# Changing an antibody Fv against DNA polymerase subunit beta

The target was DNA polymerase subunit beta from Actinomycetes, possibly a single domain of it.

Target sequence (residues unprefixed): MTLDDVRLHREEIIALGHRFGVRNVRVFGSVARREATASSDLDLLIDVEPGHGYFDMAAFALAVEDLLGVFTQVATEGGLKLRIRDRVLTEAVPV

Starting Fv (heavy chain H: and light chain L:, each numbered sequentially): VH: QVQLTESGPGLVAPSQSLSITCTVSGFSVSKYGVHWVRQPPGKGLEWLVVIAYDDVIFYNSALKSRLSISKDNSKSQVFLKMNSLQTDDTAMYYCARMLYIDYWGQGTTLTVSS VL: DIELTQSPATLSVTPGDSVSLSCRASQSVGEYLHWYQQKSHESPRLLIKYASTLDSGIPSRFSGSGSGTDFTLSINSVETEDFGMYFCQQTYLDTITFGGGTKLEIK

Backbone model:
């Protein structure tokens, strides 16, 4: 899964975000760095709207996985480990 | 092929503790969350607890004080412990995958009786 | 806790009938409602996720509708293999509950 492949589904991913209370969907990790292999996960950095929680994030991740056929993990800025937070925020690009 | 298999003691005396194990194959517990759900004989389903892929845990609030859950990623196992068993804890205990549960184990029967 | 109330408790029908099963939530759960079938002596099986999305391999005679507090599972032309228990489940606000179930039985 390449960054360009993910971006072909940009509108669908954003719509899934609105459905589950997720906004500001960004890509990070190997897909964002254009280093992804066939076995690479898709890593998304997101914001969660008020009144939404962990199960909304999980539902969004599963919906994107169903759409793209690639295991998808999501994180918030606060959920990132301190060690990697600055790198992730620097490399993250909008879907 | 995704499989979940429960193993437990079968029969336990009142006031004792339950320990049951869910062994999974066909997926990683480091990528998918696992639930415990029980069903008393002839009755409906009651959710107990979930451990998410990243070790975040959510409990049925009515049972939280008696439950603990853990996992061992290297053994592909999830462990449920329930304390202070009573006869109304008699049920089929299932482990299951994901929020909307796409795969269920076969279940293991727990009978709590003197 | 979000309480799910299923009705009717028992529904007796003849194969070929079309039926609707109700699940009502004590507060809005949005679309976070899922339906399961459980046949005698079997584990439950997922039928519908997120109110209306049919799970892979489920016959098209099953459909789901609703959002918020009122949800319906419909079976168009019941087959003999459809008899059993049906449960709804909500997964809203980091909580999970099941409804009490509806027994679909042969008349």
């Amino acid at each position: 899964m390449t960054l360009d492949d993910v971006r072909l589904h940009r509108e669908e991913i954003i719509a899934l975000g609105h459905r589950f209370g997720v906004r500001n969907v960004r890509v990070f990790g190997s897909v964002a760095r254009r280093e992804a292999t066939a076995s690479s996960d898709l890593d998304l950095l997101i914001d969660v709207e008020p009144g939404h929680g962990y199960f909304d994030m999980a539902a969004f991740a599963l919906a994107v996985e169903d759409l793209l056929g690639v295991f998808t993990q999501v994180a918030t800025e606060g959920g990132l480990k301190l060690r990697i937070r600055d790198r992730v925020l620097t490399e993250a690009v909008p879907v | 092929q995704v499989q979940l298999t429960e193993s437990g003691p079968g029969l336990v005396a009142p006031s004792q503790s339950l320990s049951i194990t869910c062994t999974v194959s066909g997926f990683s517990v480091s990528k998918y969350g696992v639930h415990w759900v029980r069903q008393p004989p002839g009755k409906g389903l009651e959710w107990l607890v979930v451990i998410a892929y990243d070790d975040v845990i959510f409990y049925n609030s009515a049972l939280k004080s008696r439950l603990s859950i853990s996992k061992d990623n290297s053994k592909s196992q999830v462990f449920l412990k329930m304390n202070s068993l009573q006869t109304d804890d008699t049920a089929m205990y299932y482990c299951a995958r994901m929020l909307y549960i796409d795969y269920w184990g076969q279940g293991t029967t727990l009978t709590v009786s003197s | 806790d979000i309480e799910l109330t299923q009705s009717p408790a028992t529904l007796s029908v003849t194969p070929g009938d079309s039926v609707s099963l109700s699940c009502r939530a004590s507060q809005s759960v949005g679309e976070y409602l899922h339906w399961y079938q459980q046949k005698s002596h079997e584990s439950p099986r997922l039928l519908i996720k997120y109110a209306s999305t049919l799970d892979s391999g489920i016959p098209s005679r099953f459909s789901g509708s609703g959002s918020g507090t009122d949800f319906t599972l419909s079976i168009n032309s019941v087959e003999t293999e459809d008899f059993g228990m049906y449960f709804c489940q909500q997964t809203y606000l980091d909580t999970i509950t099941f409804g009490g179930g509806t027994k679909l039985e042969i008349k």

All structures and changes in binding described here were predicted by computation, and none was confirmed by measurement.

## H:K31T

With the starting design as the incumbent, predicted affinity fell sharply following H:K31T. In CDR-H1, H:K31 had formed a salt bridge with target D41 and lain against F71, both loop residues. The threonine design could not be placed reliably on the target. Lysine offers a long hydrocarbon stem and a charged tip, so the short, neutral replacement probably gave up both interactions.

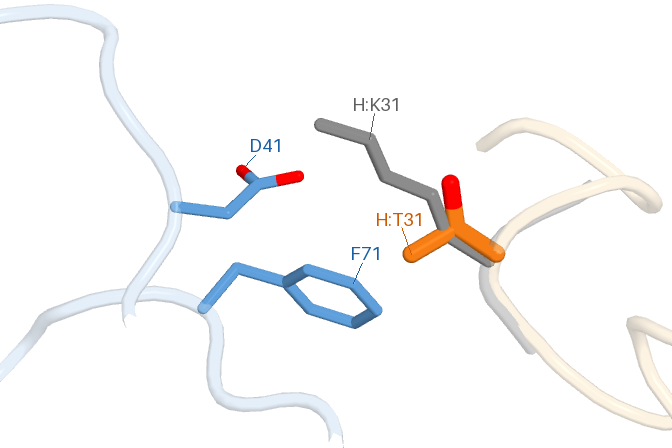
H:K31T near target D41 and F71, overlaid on the earlier pose, with the old side chain gray, the new one orange and target residues blue. Here and below, any dashes link polar atoms that lie close in one sampled model; only those that persist from model to model count as bonds in the text.

## L:I96T

Think of L:I96T as a large downgrade to predicted binding. L:I96, in CDR-L3, had rested against F55 on a target helix, and with threonine the binding arrangement became uncertain. Both side chains branch near the backbone, but threonine is smaller and carries a hydroxyl, likely making it a poorer partner for a nonpolar ring.

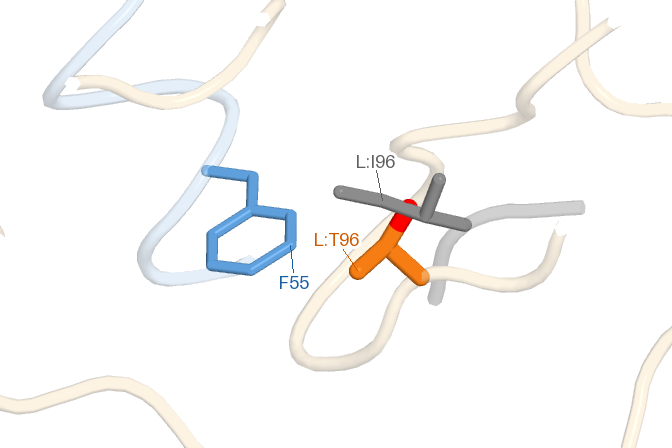
L:I96T beside target F55.

## H:F58G

For the binder carrying H:F58G, modelled association was strongly disfavored relative to the incumbent. The CDR-H2 phenylalanine had touched both target Y54 and F55, whereas the glycine design yielded no dependable complex. Removing the side chain presumably uncovered these aromatic neighbors, and may also have loosened the binder's backbone.

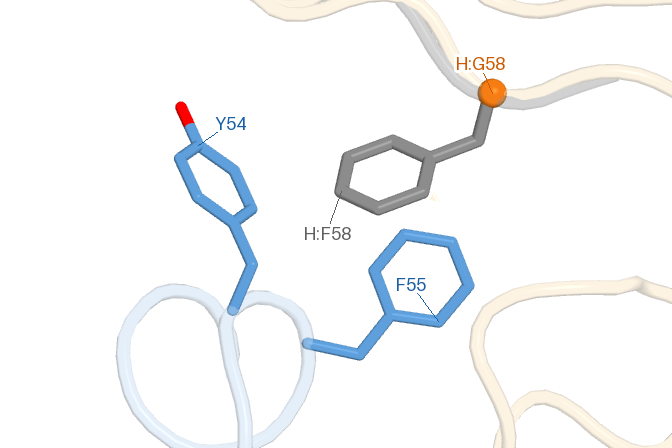
H:F58G with target Y54 and F55, overlaid on the earlier pose.

## H:L99K

The computed call on H:L99K was worse. H:L99, in CDR-H3, had been another nonpolar partner of target F55, and the lysine design had no well-defined position on the target. A charge is costly to bury beside a hydrophobic ring, and the nearby target D56 apparently offered too little compensation.

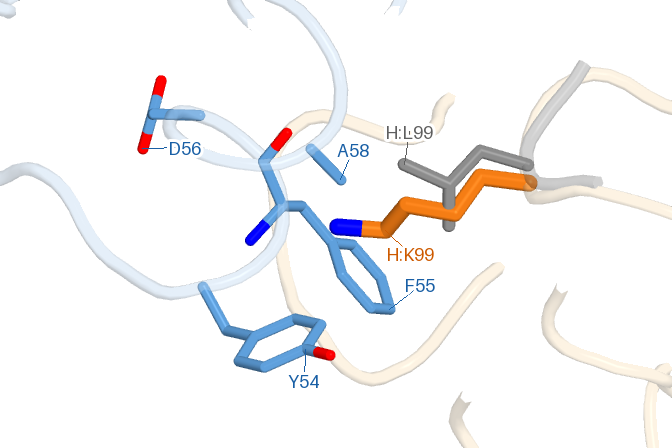
H:L99K among target Y54, F55, D56 and A58, overlaid on the earlier pose.

## H:Y100T

Following H:Y100T, the binder was expected to hold the target more tightly, and this design became the incumbent. The CDR-H3 tyrosine had pressed against L62 on the target helix, while threonine only grazed it. Less contact thus accompanied a better prediction. One reading is that the ring had crowded this spot and a smaller residue let the surrounding surfaces settle.

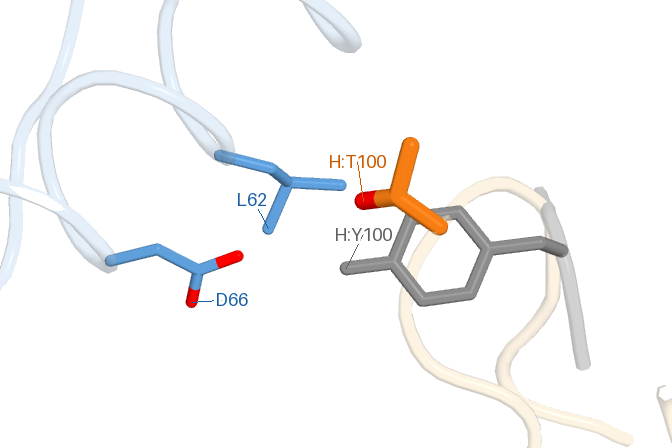
H:Y100T near target L62 and D66.

## H:L99T

Computed affinity dropped steeply following H:L99T. In the new incumbent, H:L99 only brushed target A58, yet threonine left the complex poorly defined. So light a contact does not explain the loss. Taken with the lysine result, it suggested a need for a sizeable nonpolar residue here, perhaps partly to support CDR-H3 itself.

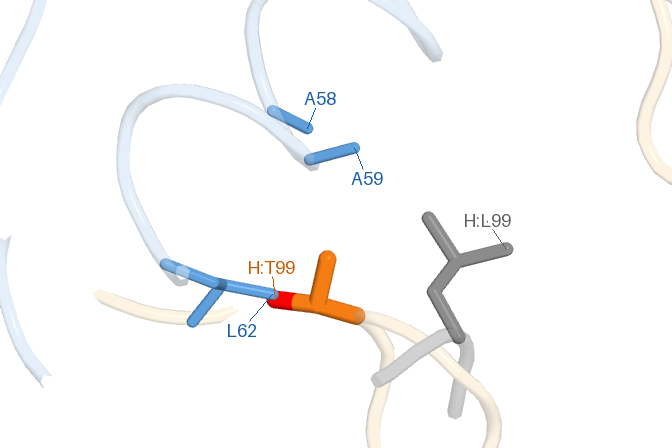
H:L99T near target A58, A59 and L62, overlaid on the earlier pose.

## L:T91M

L:T91M amounted to a major downgrade in modelled binding. The CDR-L3 threonine had made only a glancing contact with target F55, and no trustworthy arrangement emerged with methionine. A longer hydrophobic side chain can suit an aromatic partner, but only if there is room, which this position may have lacked.

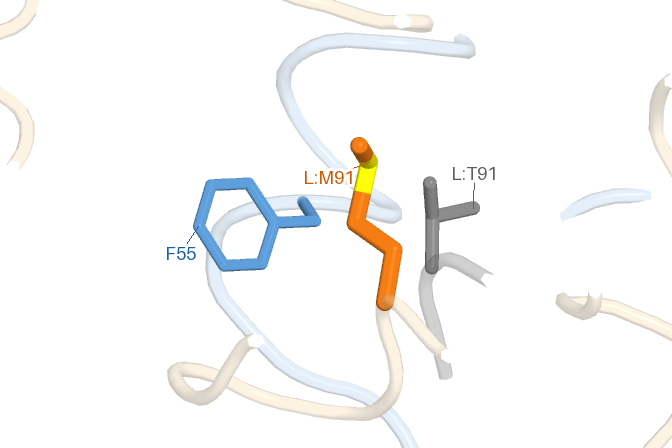
L:T91M beside target F55.

## L:Y32D

With L:Y32D, predicted association was about on par with the incumbent, which stayed in place. In CDR-L1, L:Y32 had lain against target F20 and D56 and hydrogen-bonded to D56. Aspartate gave up those contacts and put a negative charge near that acidic residue. Elsewhere, L:L93 gained contact with target H52, while H:Y32 lost F71. These mostly unfavorable shifts do not readily explain the even outcome.

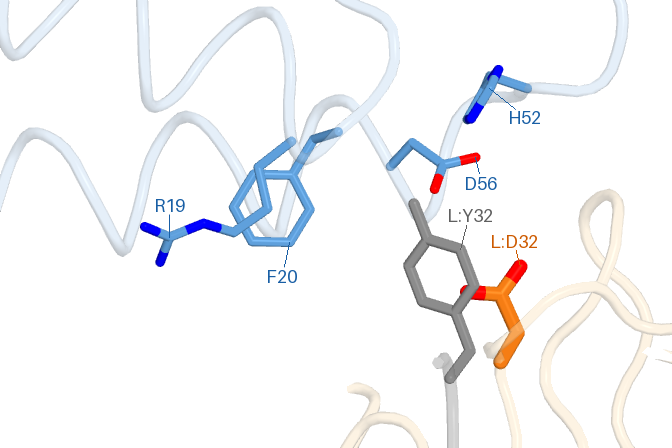
L:Y32D with target R19, F20, H52 and D56.

## L:I96Y

For L:I96Y, the prediction came back much worse. The isoleucine's contact with target F55 gave way to an unresolved binding arrangement. Since both the smaller threonine and the larger tyrosine fared badly, this position seemed to need a closely fitted nonpolar side chain.

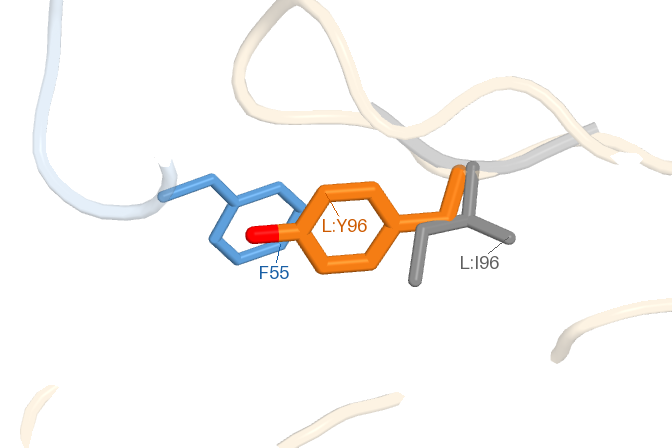
L:I96Y beside target F55, overlaid on the earlier pose.

## L:D94F

After L:D94F, the binder was predicted to bind far less tightly. L:D94, in CDR-L3, had nestled against target G53, Y54 and F55 and hydrogen-bonded to the backbone of the latter two. The phenylalanine design could not be positioned with any certainty. Backbone NH groups at the start of a helix often welcome a carboxylate, and a phenyl ring probably could not take over that role, however aromatic the surroundings.

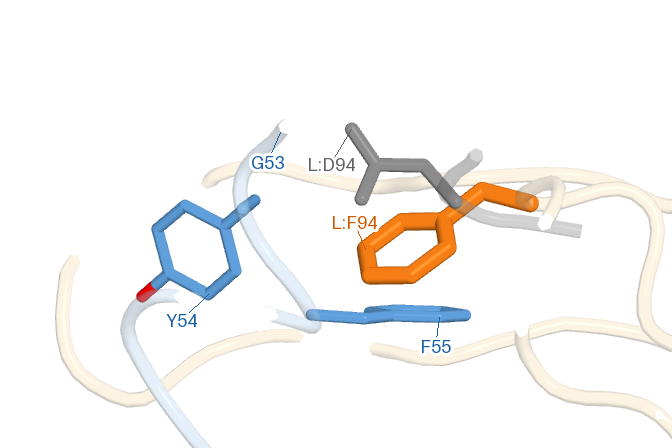
L:D94F with target G53, Y54 and F55, overlaid on the earlier pose.

## H:Y53W

Predicted affinity rose greatly following H:Y53W, which joined H:Y100T in the incumbent. The CDR-H2 tyrosine had hydrogen-bonded to the backbone of V74 on a target strand, whereas tryptophan only skimmed Y54 and V74. The H:Y32 hydrogen bond to target E65 and the L:Y50 contact with F20 also disappeared. The broader ring may have suited the space between helix and strand, but the contacts do not account for so large a gain.

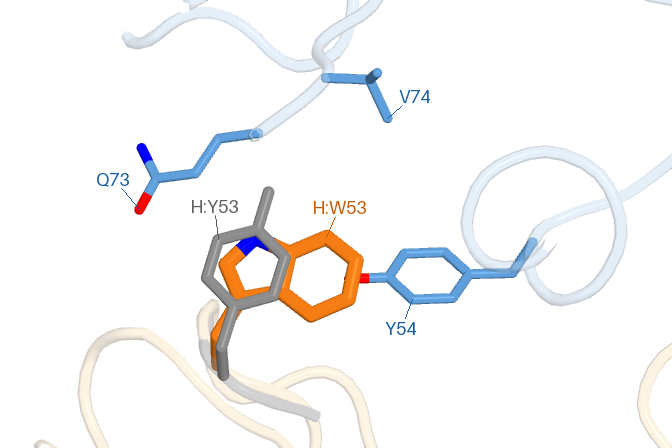
H:Y53W near target Y54, Q73 and V74.

## H:G33M

Think of H:G33M as an upgrade to computed binding, and one that was carried forward. The CDR-H1 glycine had made no lasting target contact, but methionine reached F55. In addition, H:V50 met F55, H:L99 settled against A58, and L:Y50 regained F20. The flexible, nonpolar side chain plausibly filled a gap beside F55 and helped its neighbors close in.

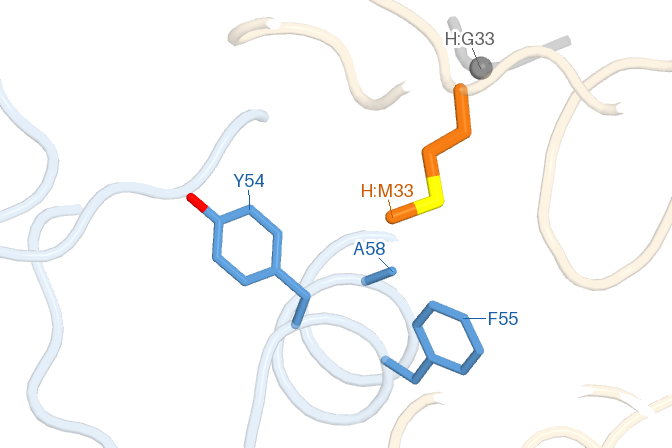
H:G33M among target Y54, F55 and A58.

## L:Y32P

For the binder carrying L:Y32P, predicted association was heavily disfavored relative to the incumbent. Proline kept none of the tyrosine's contacts with target F20 and D56. H:W53 gained A58 and L:L93 gained target H52, but H:D54 lost its packing with Y54, H:L99 with A58, and L:E31 with R19. Aspartate had been tolerated in an earlier incumbent, so proline's constraint on the loop backbone may have mattered more than the missing ring.

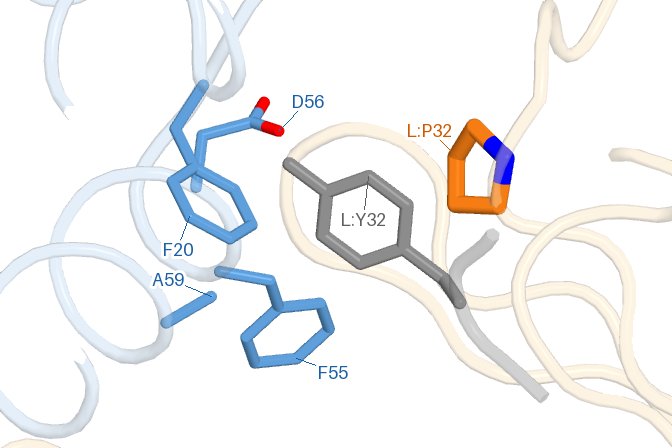
L:Y32P with target F20, F55, D56 and A59.

## H:T100F

The modelled verdict on H:T100F was far worse. Phenylalanine turned threonine's faint touch on target L62 into firm contact. H:W53 also gained A58, H:L99 gained A59, and L:D94 moved away from the like charge of D56. Although these shifts looked helpful, threonine had now outperformed both tyrosine and phenylalanine. A bulky ring here may have imposed a strain that the contacts did not reveal.

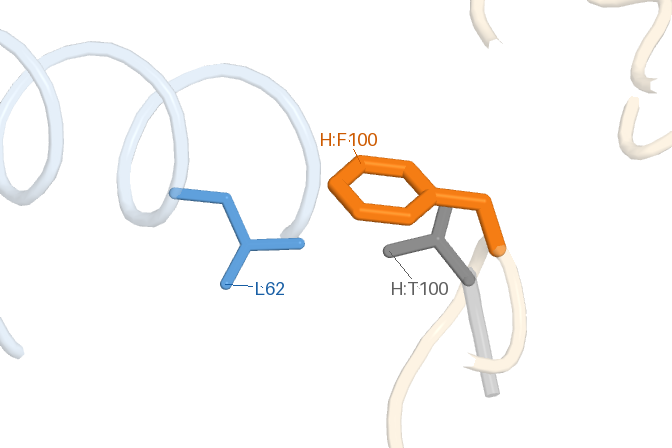
H:T100F beside target L62.

## H:Y32S

Following H:Y32S, weaker binding was expected. This CDR-H1 tyrosine had leaned on target F71, whereas serine had no consistent partner. H:W53 picked up A58, L62 and F71 but left Y54, while H:M33 lost F55 and H:L99 lost A58. The tyrosine ring therefore appeared both to cover F71 and to help hold nearby side chains in place.

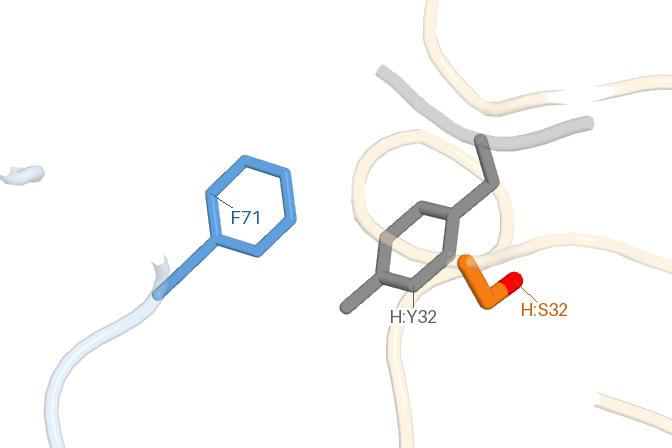
H:Y32S near target F71.

## H:Y32D

Modelled affinity decreased greatly following H:Y32D. Like serine, aspartate failed to keep the contact with target F71. H:H35 and L:T91 gained F55 and H:W53 reached M57, but H:F58 lost F55, and L:E31 lost both its packing and its salt bridge with R19. Both small polar replacements pointed to a need for the ring, with a charge beside nonpolar F71 possibly adding a further penalty.

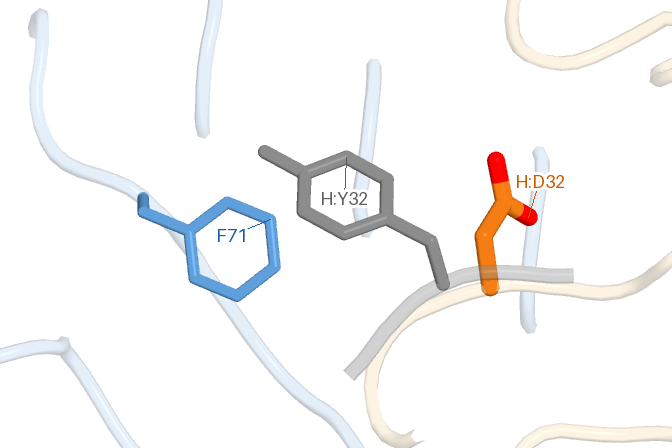
H:Y32D near target F71.

## L:Y32R

L:Y32R proved a severe downgrade to predicted binding. Arginine traded the tyrosine's contacts with target F20 and D56 for a salt bridge to D56. H:W53 gained A58, and L:L93 gained target G51 and H52. Meanwhile H:D54 lost its packing with Y54, H:F58 with F55, and H:L99 with A58. Arginine and proline may both have disturbed the fit along the helix in a way that aspartate had not. Charge matching alone was a poor guide here.

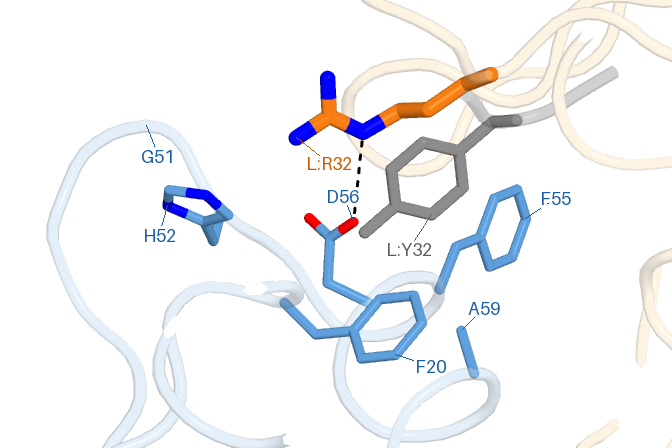
L:Y32R among target F20, G51, H52, F55, D56 and A59.

## L:T95Q

With L:T95Q, computed association was roughly level with the incumbent, and the change was not kept. Threonine and glutamine at this CDR-L3 position both just grazed target F55. L:Y50 lost F20, and L:D94 lost G53 and its hydrogen bond to the Y54 backbone, with no clear net cost. The side chain probably lay at the margin of the interface, where either polar residue could fit.

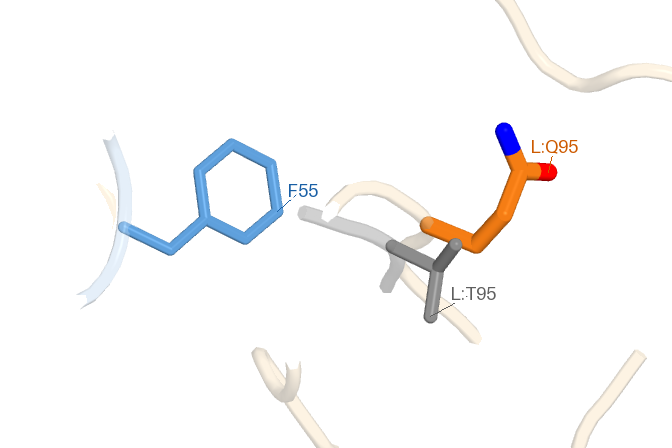
L:T95Q beside target F55.

## The final design

The best design combined H:G33M, H:Y53W and H:Y100T with an unchanged light chain. It was predicted to bind far better than the starting Fv, through a confidently modelled interface.

Final sequence: VH: QVQLTESGPGLVAPSQSLSITCTVSGFSVSKYMVHWVRQPPGKGLEWLVVIAWDDVIFYNSALKSRLSISKDNSKSQVFLKMNSLQTDDTAMYYCARMLTIDYWGQGTTLTVSS VL: DIELTQSPATLSVTPGDSVSLSCRASQSVGEYLHWYQQKSHESPRLLIKYASTLDSGIPSRFSGSGSGTDFTLSINSVETEDFGMYFCQQTYLDTITFGGGTKLEIK

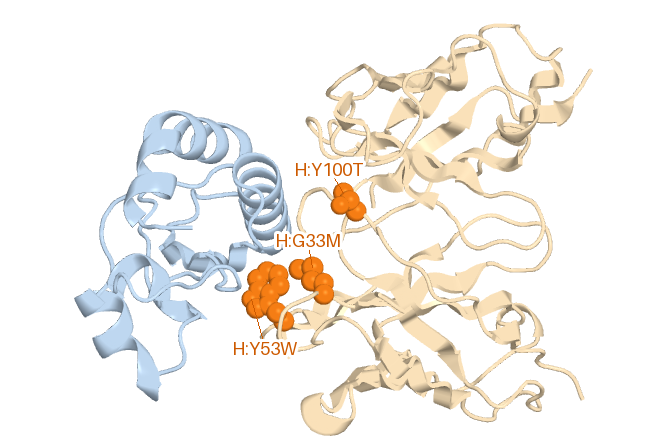
The whole final complex, with the target pale blue, the binder pale orange and side chains that differ from the start as orange spheres.

## What this target wants from a binder

The predictions favor a close-fitting, nonpolar enclosure for target F55, supplied by H:M33, H:V50, H:F58, H:L99 and L:I96. Filling the apparent gap at H:33 helped. Stripping H:F58, making H:L99 polar or charged, replacing L:I96 with threonine or tyrosine, and lengthening L:T91 all lowered predicted binding.

At target Y54, they favor tryptophan at H:53, which rested against that ring in the final model alongside H:A52, H:D54, H:V56 and H:F58. The backbone of Y54 and F55 appears to want a small hydrogen-bond acceptor such as L:D94, even with D56 nearby. Beside L62, they favor a compact threonine at H:100 over an aromatic ring.

Toward F71, they favor keeping the ring of H:Y32 and the long, positive H:K31, which also pairs with D41. On the light-chain side, L:E31 paired with R19, framework L:K49 with D66, and L:Y50 covered F20 and A59, though none of these was tested by a change. L:Y32 tolerated aspartate, but proline and arginine are best avoided there, while L:95 accepted either threonine or glutamine.

Overall, the predictions favor preserving the fit around Y54 and F55 over adding any single contact, since a new salt bridge and an extra aromatic contact each accompanied much weaker modelled binding.